# Substitutions in a minibinder against a bacterial response regulator

Target, a bacterial response regulator: MKTILIISKLTKNVELMADFLQKQGYNTIKAYSYKDLDKILIDPHFDIAFLDIAGYDKNIWDYCKKLKLLNKPFYVLSSCNNPKIKEESLTRGAKGVIVKPIVIKEFLAIIQSLLR

Starting binder, 67 residues: NNLSPKEQRKIRLRILGKEYQAEIRKLKRQLKKSKSKKEKKKIRKQIKDVVNGYLYLLQQIKHDNAQ

Computed backbone of the complex, before any changes:
């Protein structure tokens, strides 16, 4: 069973995403703060990650670099279609960017692509 | 507990939907009370993030009902 890390400051959105992914047959790990991330990344037990950047500061990009160094494929979630966010995300090792609101069909396809 | 996993999820999504709606109302009240352009901009971003989550919730409910 594959495990998906969900990174977001928006607790309701994390719970909603985790509930959906569990329905789809995935295990989930939730991270809200940098402290949560630091603990998880010491001994990472996940296959892929989704990172919603809303509400984080510039330090979030250092965590993107950590995910890449750990060979953990990830996507960034953004609230707007911003070319600078897409460029920064890809430069920091993201496989792509999802512009919210999440579309279920697209989300499932991305998960399958990341788990290959 | 004698509810199926499907029924339990339906209840969880309904509860979460009410929580989204309540948070949106709270943030809209805060926006009306805000006195600075900088604080208003921050609150508008928060509203957008919560609304996007709620829209995703509605998609999930529609998807579940089509199953």

The site on the target combined a hydrophobic surface (Leu16, Phe20, Pro101, Ile102 and Ile104) with charged and polar residues, including Lys12, Asn13, Asp19, Lys23, Ser79 and Lys100. The binder's first helix lay along the stretch from target Lys12 to Lys23, while its second covered the hydrophobic surface and reached the neighboring loops.

All structures and binding outcomes were computed, and none was checked by experiment. Each variant was compared with its parent, the best design at that point.

## 1. Y20K and G53T

Once Y20K and G53T were introduced, the predicted interaction weakened sharply, and no reliable complex emerged. In the parent, binder Tyr20 lay against target Lys12 and Leu16 and hydrogen-bonded to Asn13 and the Lys12 backbone. Binder Gly53 grazed target Asn13 and Leu16. The new lysine may have been repelled by target Lys12, or the threonine may have lacked room, but the two effects could not be separated.

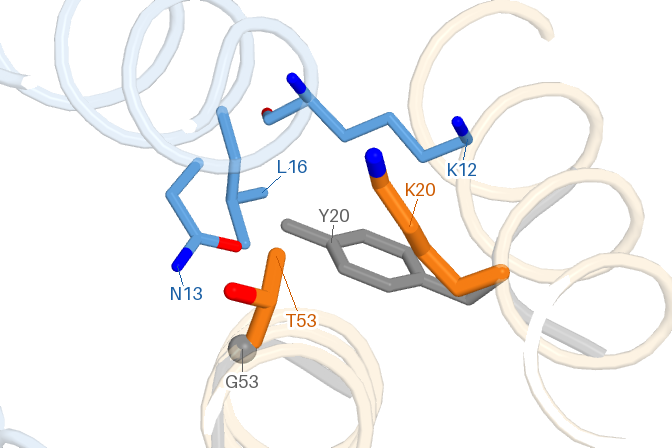
Y20K and G53T overlaid on the parent's pose near target Lys12, Asn13 and Leu16, with old side chains gray, new ones orange and target residues blue. Dashes in these pictures mark polar contacts in a single prediction; some don't hold up in repeat predictions, and the text doesn't count them.

## 2. R9E and L55V

Relative to the parent, R9E with L55V greatly lowered the predicted affinity and left the binder's placement uncertain. Binder Arg9 had formed a salt bridge with target Asp19 and rested against Lys23, while binder Leu55 had covered target Pro101. Glutamate would put a negative charge beside the aspartate, and the shorter valine might not reach the proline. Either could have contributed.

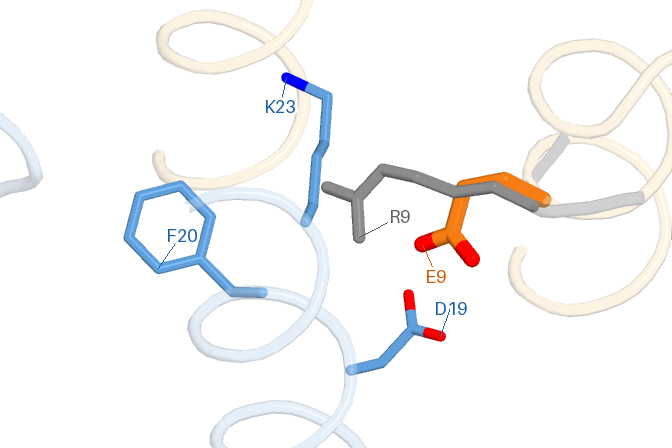
R9E overlaid on the parent's pose, with target Asp19, Phe20 and Lys23.

## 3. R12V and E23D

With R12V and E23D, binding was expected to be far poorer. No dependable pose was found. Binder Arg12 had supplied a second salt bridge to target Asp19, which valine cannot make, whereas binder Glu23 had only brushed target Lys12. Losing the arginine seemed the likelier cause, although neither substitution was tested alone.

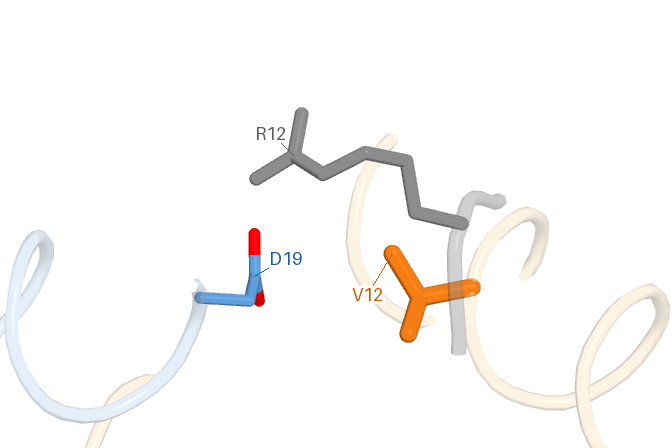
R12V superimposed on the parent's pose beside target Asp19.

## 4. Y20F

Once Y20F was made, the modelled interaction weakened greatly, and the binder could not be placed with confidence. Phenylalanine kept the ring that had lain against target Lys12 and Leu16 but lacked the hydroxyl for hydrogen bonding to Asn13 and the Lys12 backbone. In this parent, a rigid ring may have suited that partly polar spot only when it could also make those bonds.

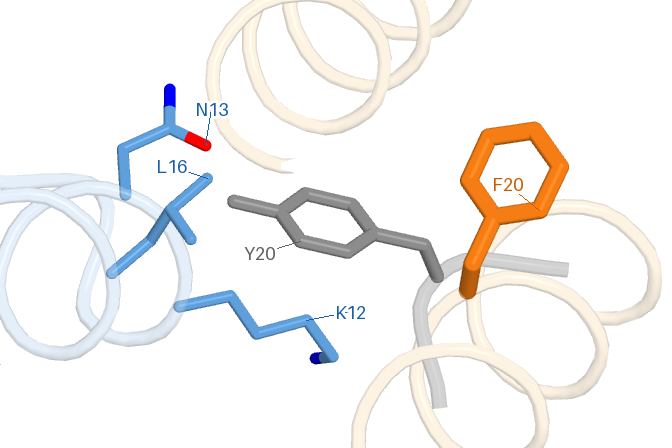
Y20F overlaid on the parent's pose, with target Lys12, Asn13 and Leu16.

## 5. K45Q and Y56F

K45Q with Y56F raised the predicted affinity far above the parent's. On the binder's second helix, Lys45 had made no lasting contact, whereas Gln45 hydrogen-bonded to target Ser79. Binder Phe56 kept the tyrosine's contacts with target Leu16, Ile102 and Ile104 and added Phe20 and Phe107. Burying an unpaired hydroxyl is costly, so removing it plausibly let the ring settle among these nonpolar residues. The share owed to each substitution was unknown, and both were carried forward in the new parent.

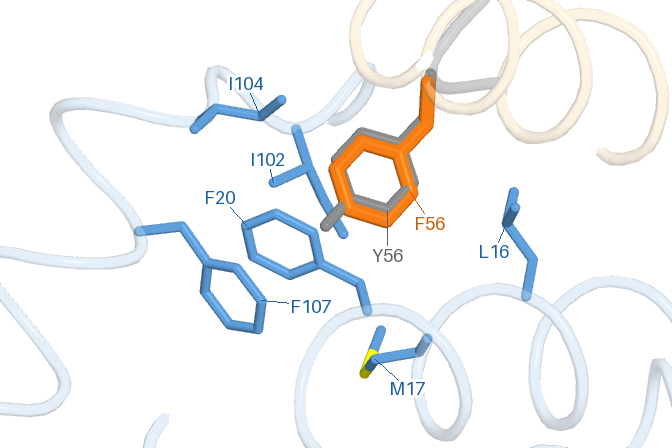
Y56F among target Leu16, Met17, Phe20, Ile102, Ile104 and Phe107.

## 6. V50E

With V50E, binding was predicted to be better. Binder Val50, on the second helix, had no consistent partner on the target. The longer, negatively charged glutamate formed a salt bridge with target Lys12, which probably explained the gain. This variant became the parent.

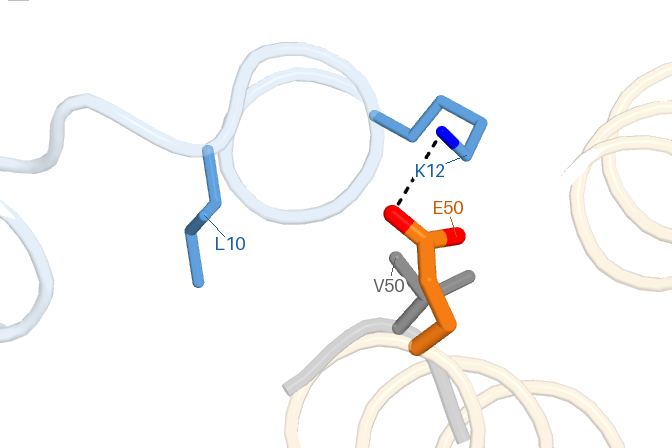
V50E near target Leu10 and Lys12.

## 7. G53W

Once G53W was introduced, the computed interaction weakened severely, leaving no trustworthy pose. Binder Gly53 had lightly touched target Asn13 and Leu16 despite having no side chain. The second helix probably passed too close to the target there to admit a bulky indole, a reading also consistent with the earlier variant containing G53T.

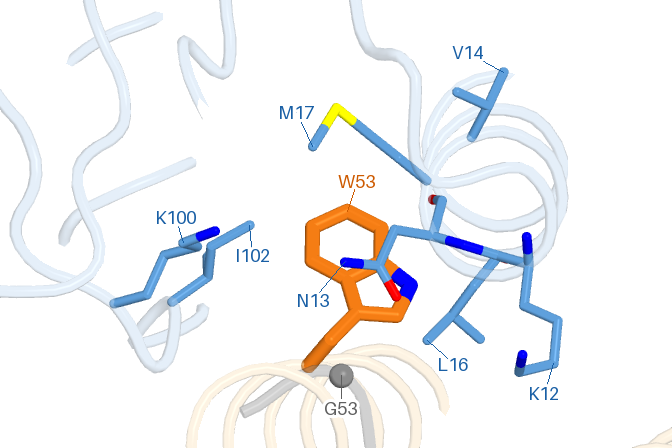
G53W superimposed on the parent's pose, with target Lys12, Asn13, Val14, Leu16, Met17, Lys100 and Ile102.

## 8. R9Y and R12H

Compared with the parent, R9Y with R12H gave a much lower predicted affinity. Binder Tyr9 rested against target Asp19 and Lys23, and binder His12 hydrogen-bonded to that aspartate, but both arginine salt bridges were gone. Binder Tyr20 also lost its bond to the target Lys12 backbone. Largely neutral side chains appeared to be poor replacements for two positive charges around a carboxylate.

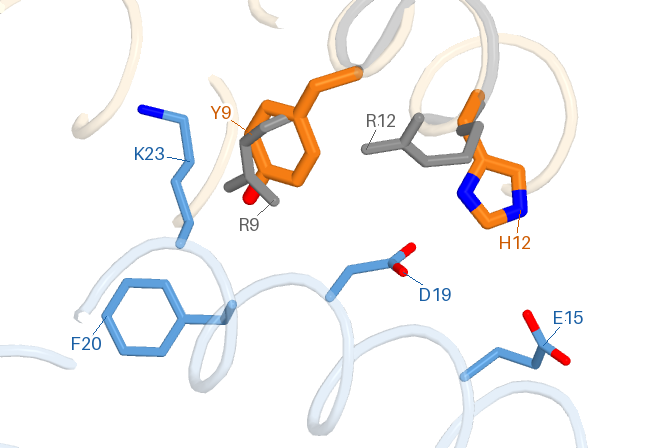
R9Y and R12H beside target Glu15, Asp19, Phe20 and Lys23.

## 9. Q60F

With Q60F, binding was expected to be comparable to the parent's. Binder Gln60 had contacted target Leu16 and Phe20 and hydrogen-bonded to the Leu16 backbone. Phenylalanine gave up that bond but also reached target Asp19 and Lys23, and binder His63 gained contacts with target Phe20 and Lys23. Meanwhile, binder Arg9 lost its salt bridge, and binder Tyr20 and Phe56 lost some packing. The gains and losses apparently cancelled, and Gln60 was retained.

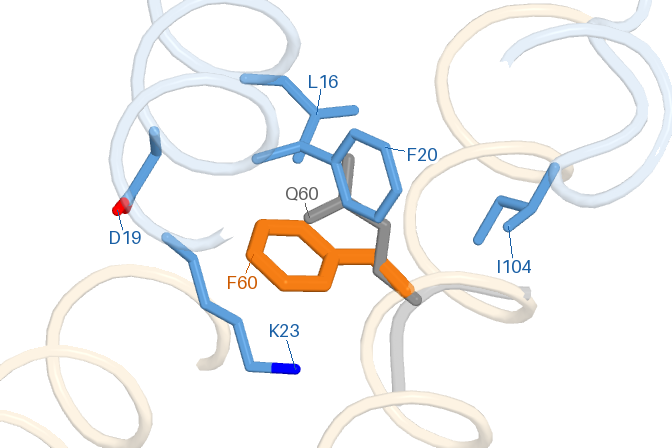
Q60F with target Leu16, Asp19, Phe20, Lys23 and Ile104.

## 10. R9P and N52H

Once R9P and N52H were introduced, the predicted interaction weakened. Binder Pro9 made no salt bridge to target Asp19 and only skimmed Lys23, and proline may also have disturbed the first helix. Binder His52 kept the asparagine's contacts with target Lys100 and Pro101 and added Ser79, while binder Tyr20 lost its bond to the target Lys12 backbone. The contacts pointed toward the proline, without isolating it.

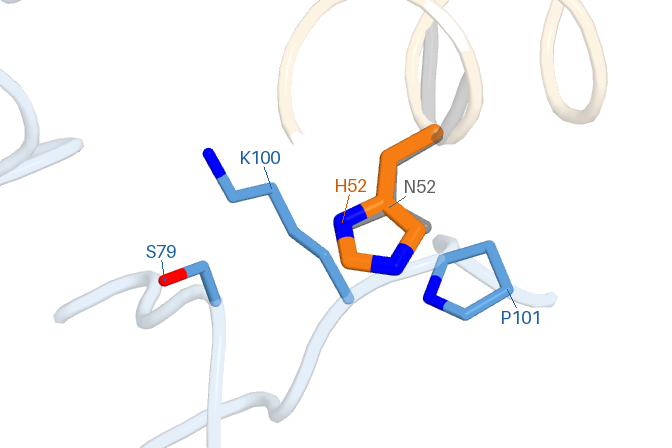
N52H beside target Ser79, Lys100 and Pro101.

## 11. R9W and G53I

R9W with G53I left the predicted affinity far below the parent's, and no convincing complex formed. Tryptophan removed the charge that binder Arg9 had offered target Asp19. Isoleucine put a branched side chain where binder Gly53 had approached target Asn13 and Leu16. Crowding there would match the G53W result, though both substitutions may have mattered.

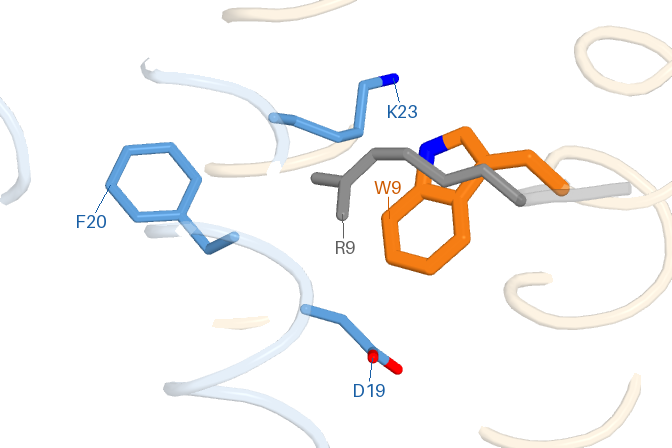
R9W with target Asp19, Phe20 and Lys23.

## 12. E19Q

With E19Q, binding was predicted to be far poorer, and the binder adopted a different pose. Binder Glu19, on the first helix, had made only glancing contact with target Lys12, and Gln19 had no persistent partner. Longer-range attraction to the lysine may have helped orient the parent, but the contacts did not explain so large a loss.

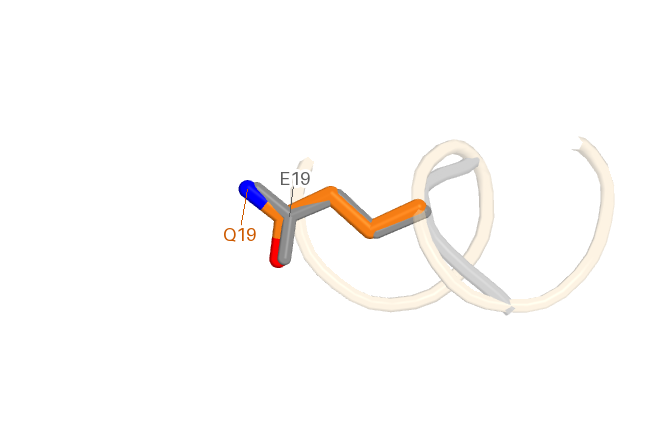
E19Q with the parent laid onto the new pose, where no target residue was close enough to draw.

## 13. Y20L

Once Y20L was introduced, the modelled interaction persisted at about the same strength. Binder Leu20 still touched target Lys12 but lacked the tyrosine's hydrogen bonds and its contact with target Leu16. The binder's Glu50 salt bridge also disappeared. Possibly in compensation, the backbone of binder Gly53 bonded to target Asn13, and binder Glu19 and Asp64 settled against target Lys12 and Lys23, respectively.

The hydroxyl was therefore not always required. Leucine may have allowed an adjustment that phenylalanine did not, although the two were tried in different parents. Tyr20 was kept.

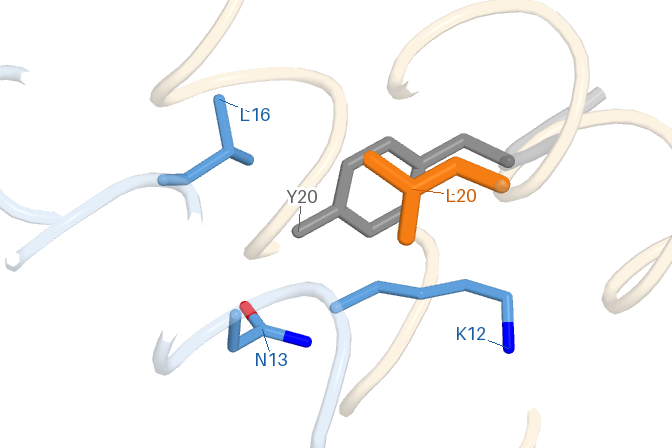
Y20L near target Lys12, Asn13 and Leu16.

## 14. E50A and F56Y

Relative to the parent, E50A with F56Y lowered the predicted affinity steeply. Binder Ala50 could not pair with target Lys12, although binder Glu23 formed a salt bridge in its place. Binder Tyr56 still met target Leu16, Ile102 and Ile104 but lost Met17 and Phe107, which phenylalanine had reached in this parent. With binder Gln45 still present, the result supported a role for Phe56, Glu50 or both.

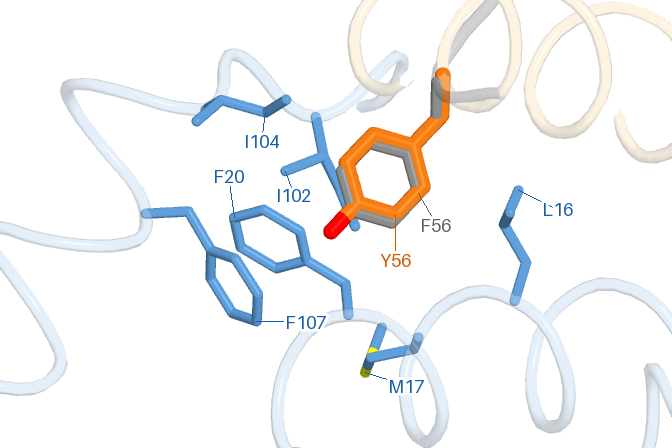
F56Y among target Leu16, Met17, Phe20, Ile102, Ile104 and Phe107.

## 15. Q60V

With Q60V, predicted binding was about the same. Valine preserved the packing against target Leu16 and Phe20 without the glutamine's hydrogen bond, while small packing changes elsewhere went both ways. Together with Q60F, this suggested that the bond was dispensable and the position tolerant of size. The parent stayed unchanged.

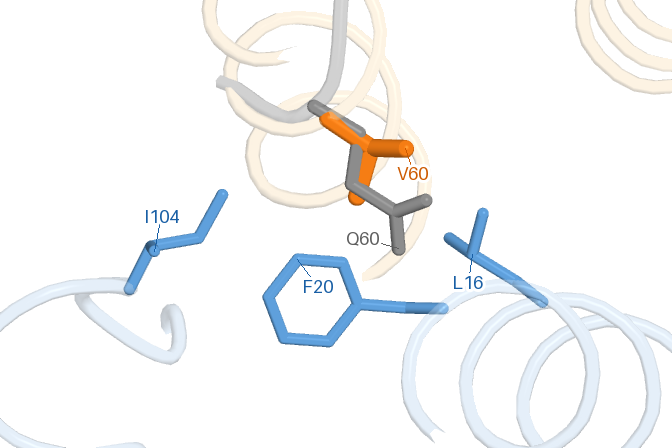
Q60V beside target Leu16, Phe20 and Ile104.

## 16. R9W and N52Y

Once R9W and N52Y were introduced, the predicted interaction became much weaker. Binder Trp9 lay against target Lys100 and Pro101, previously the partners of binder Asn52, while binder Tyr52 moved to target Phe20 and Ile104. Binder Tyr20 and Leu55 also lost contacts. The changed partners suggested that the binder had reoriented, perhaps because one salt bridge to target Asp19 was gone and two large rings needed room.

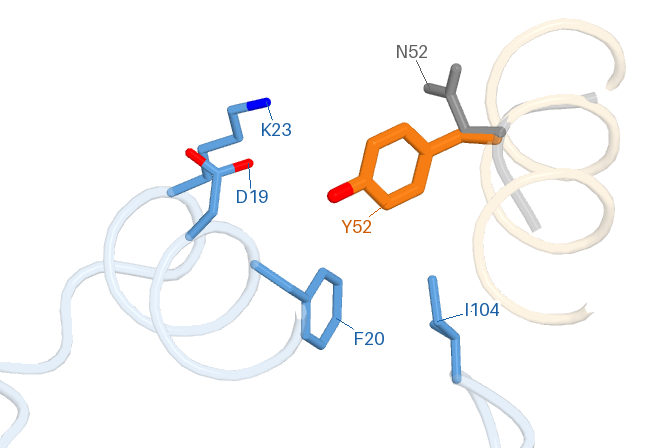
N52Y with the parent laid onto the new pose, near target Asp19, Phe20, Lys23 and Ile104.

## The best design and what the target favored

Variant 6, carrying K45Q, V50E and Y56F, ranked best overall, with predicted binding far better than that of the starting design.

Final binder: NNLSPKEQRKIRLRILGKEYQAEIRKLKRQLKKSKSKKEKKKIRQQIKDEVNGYLFLLQQIKHDNAQ

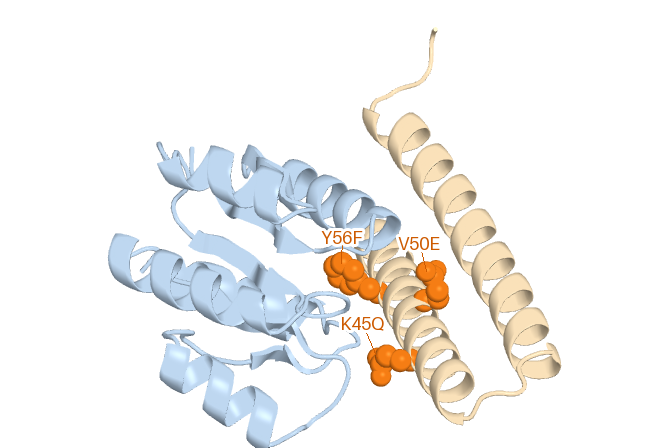
The final complex, with the target pale blue, the binder pale orange and the side chains that differ from the start as orange spheres.

On the binder's second helix, the predictions favored a nonpolar ring at position 56, where phenylalanine met target Leu16, Met17, Ile102, Ile104 and Phe107, and glycine at the close approach of position 53. They also favored glutamate at 50, facing target Lys12. Binder Gln45 supplied a hydrogen bond to target Ser79, though its separate value was untested.

On the first helix, they favored arginines at 9 and 12 facing target Asp19, and glutamate at 19 despite its slight contact. Binder position 20 accepted tyrosine or leucine, and position 60 on the second helix accepted glutamine, valine or phenylalanine.

The predictions argued against adding bulk at binder position 53, neutralizing Glu19, stripping the positive charges from positions 9 and 12, and placing phenylalanine at 20, at least in the starting design. A hydroxyl on the ring at 56 was probably also best avoided.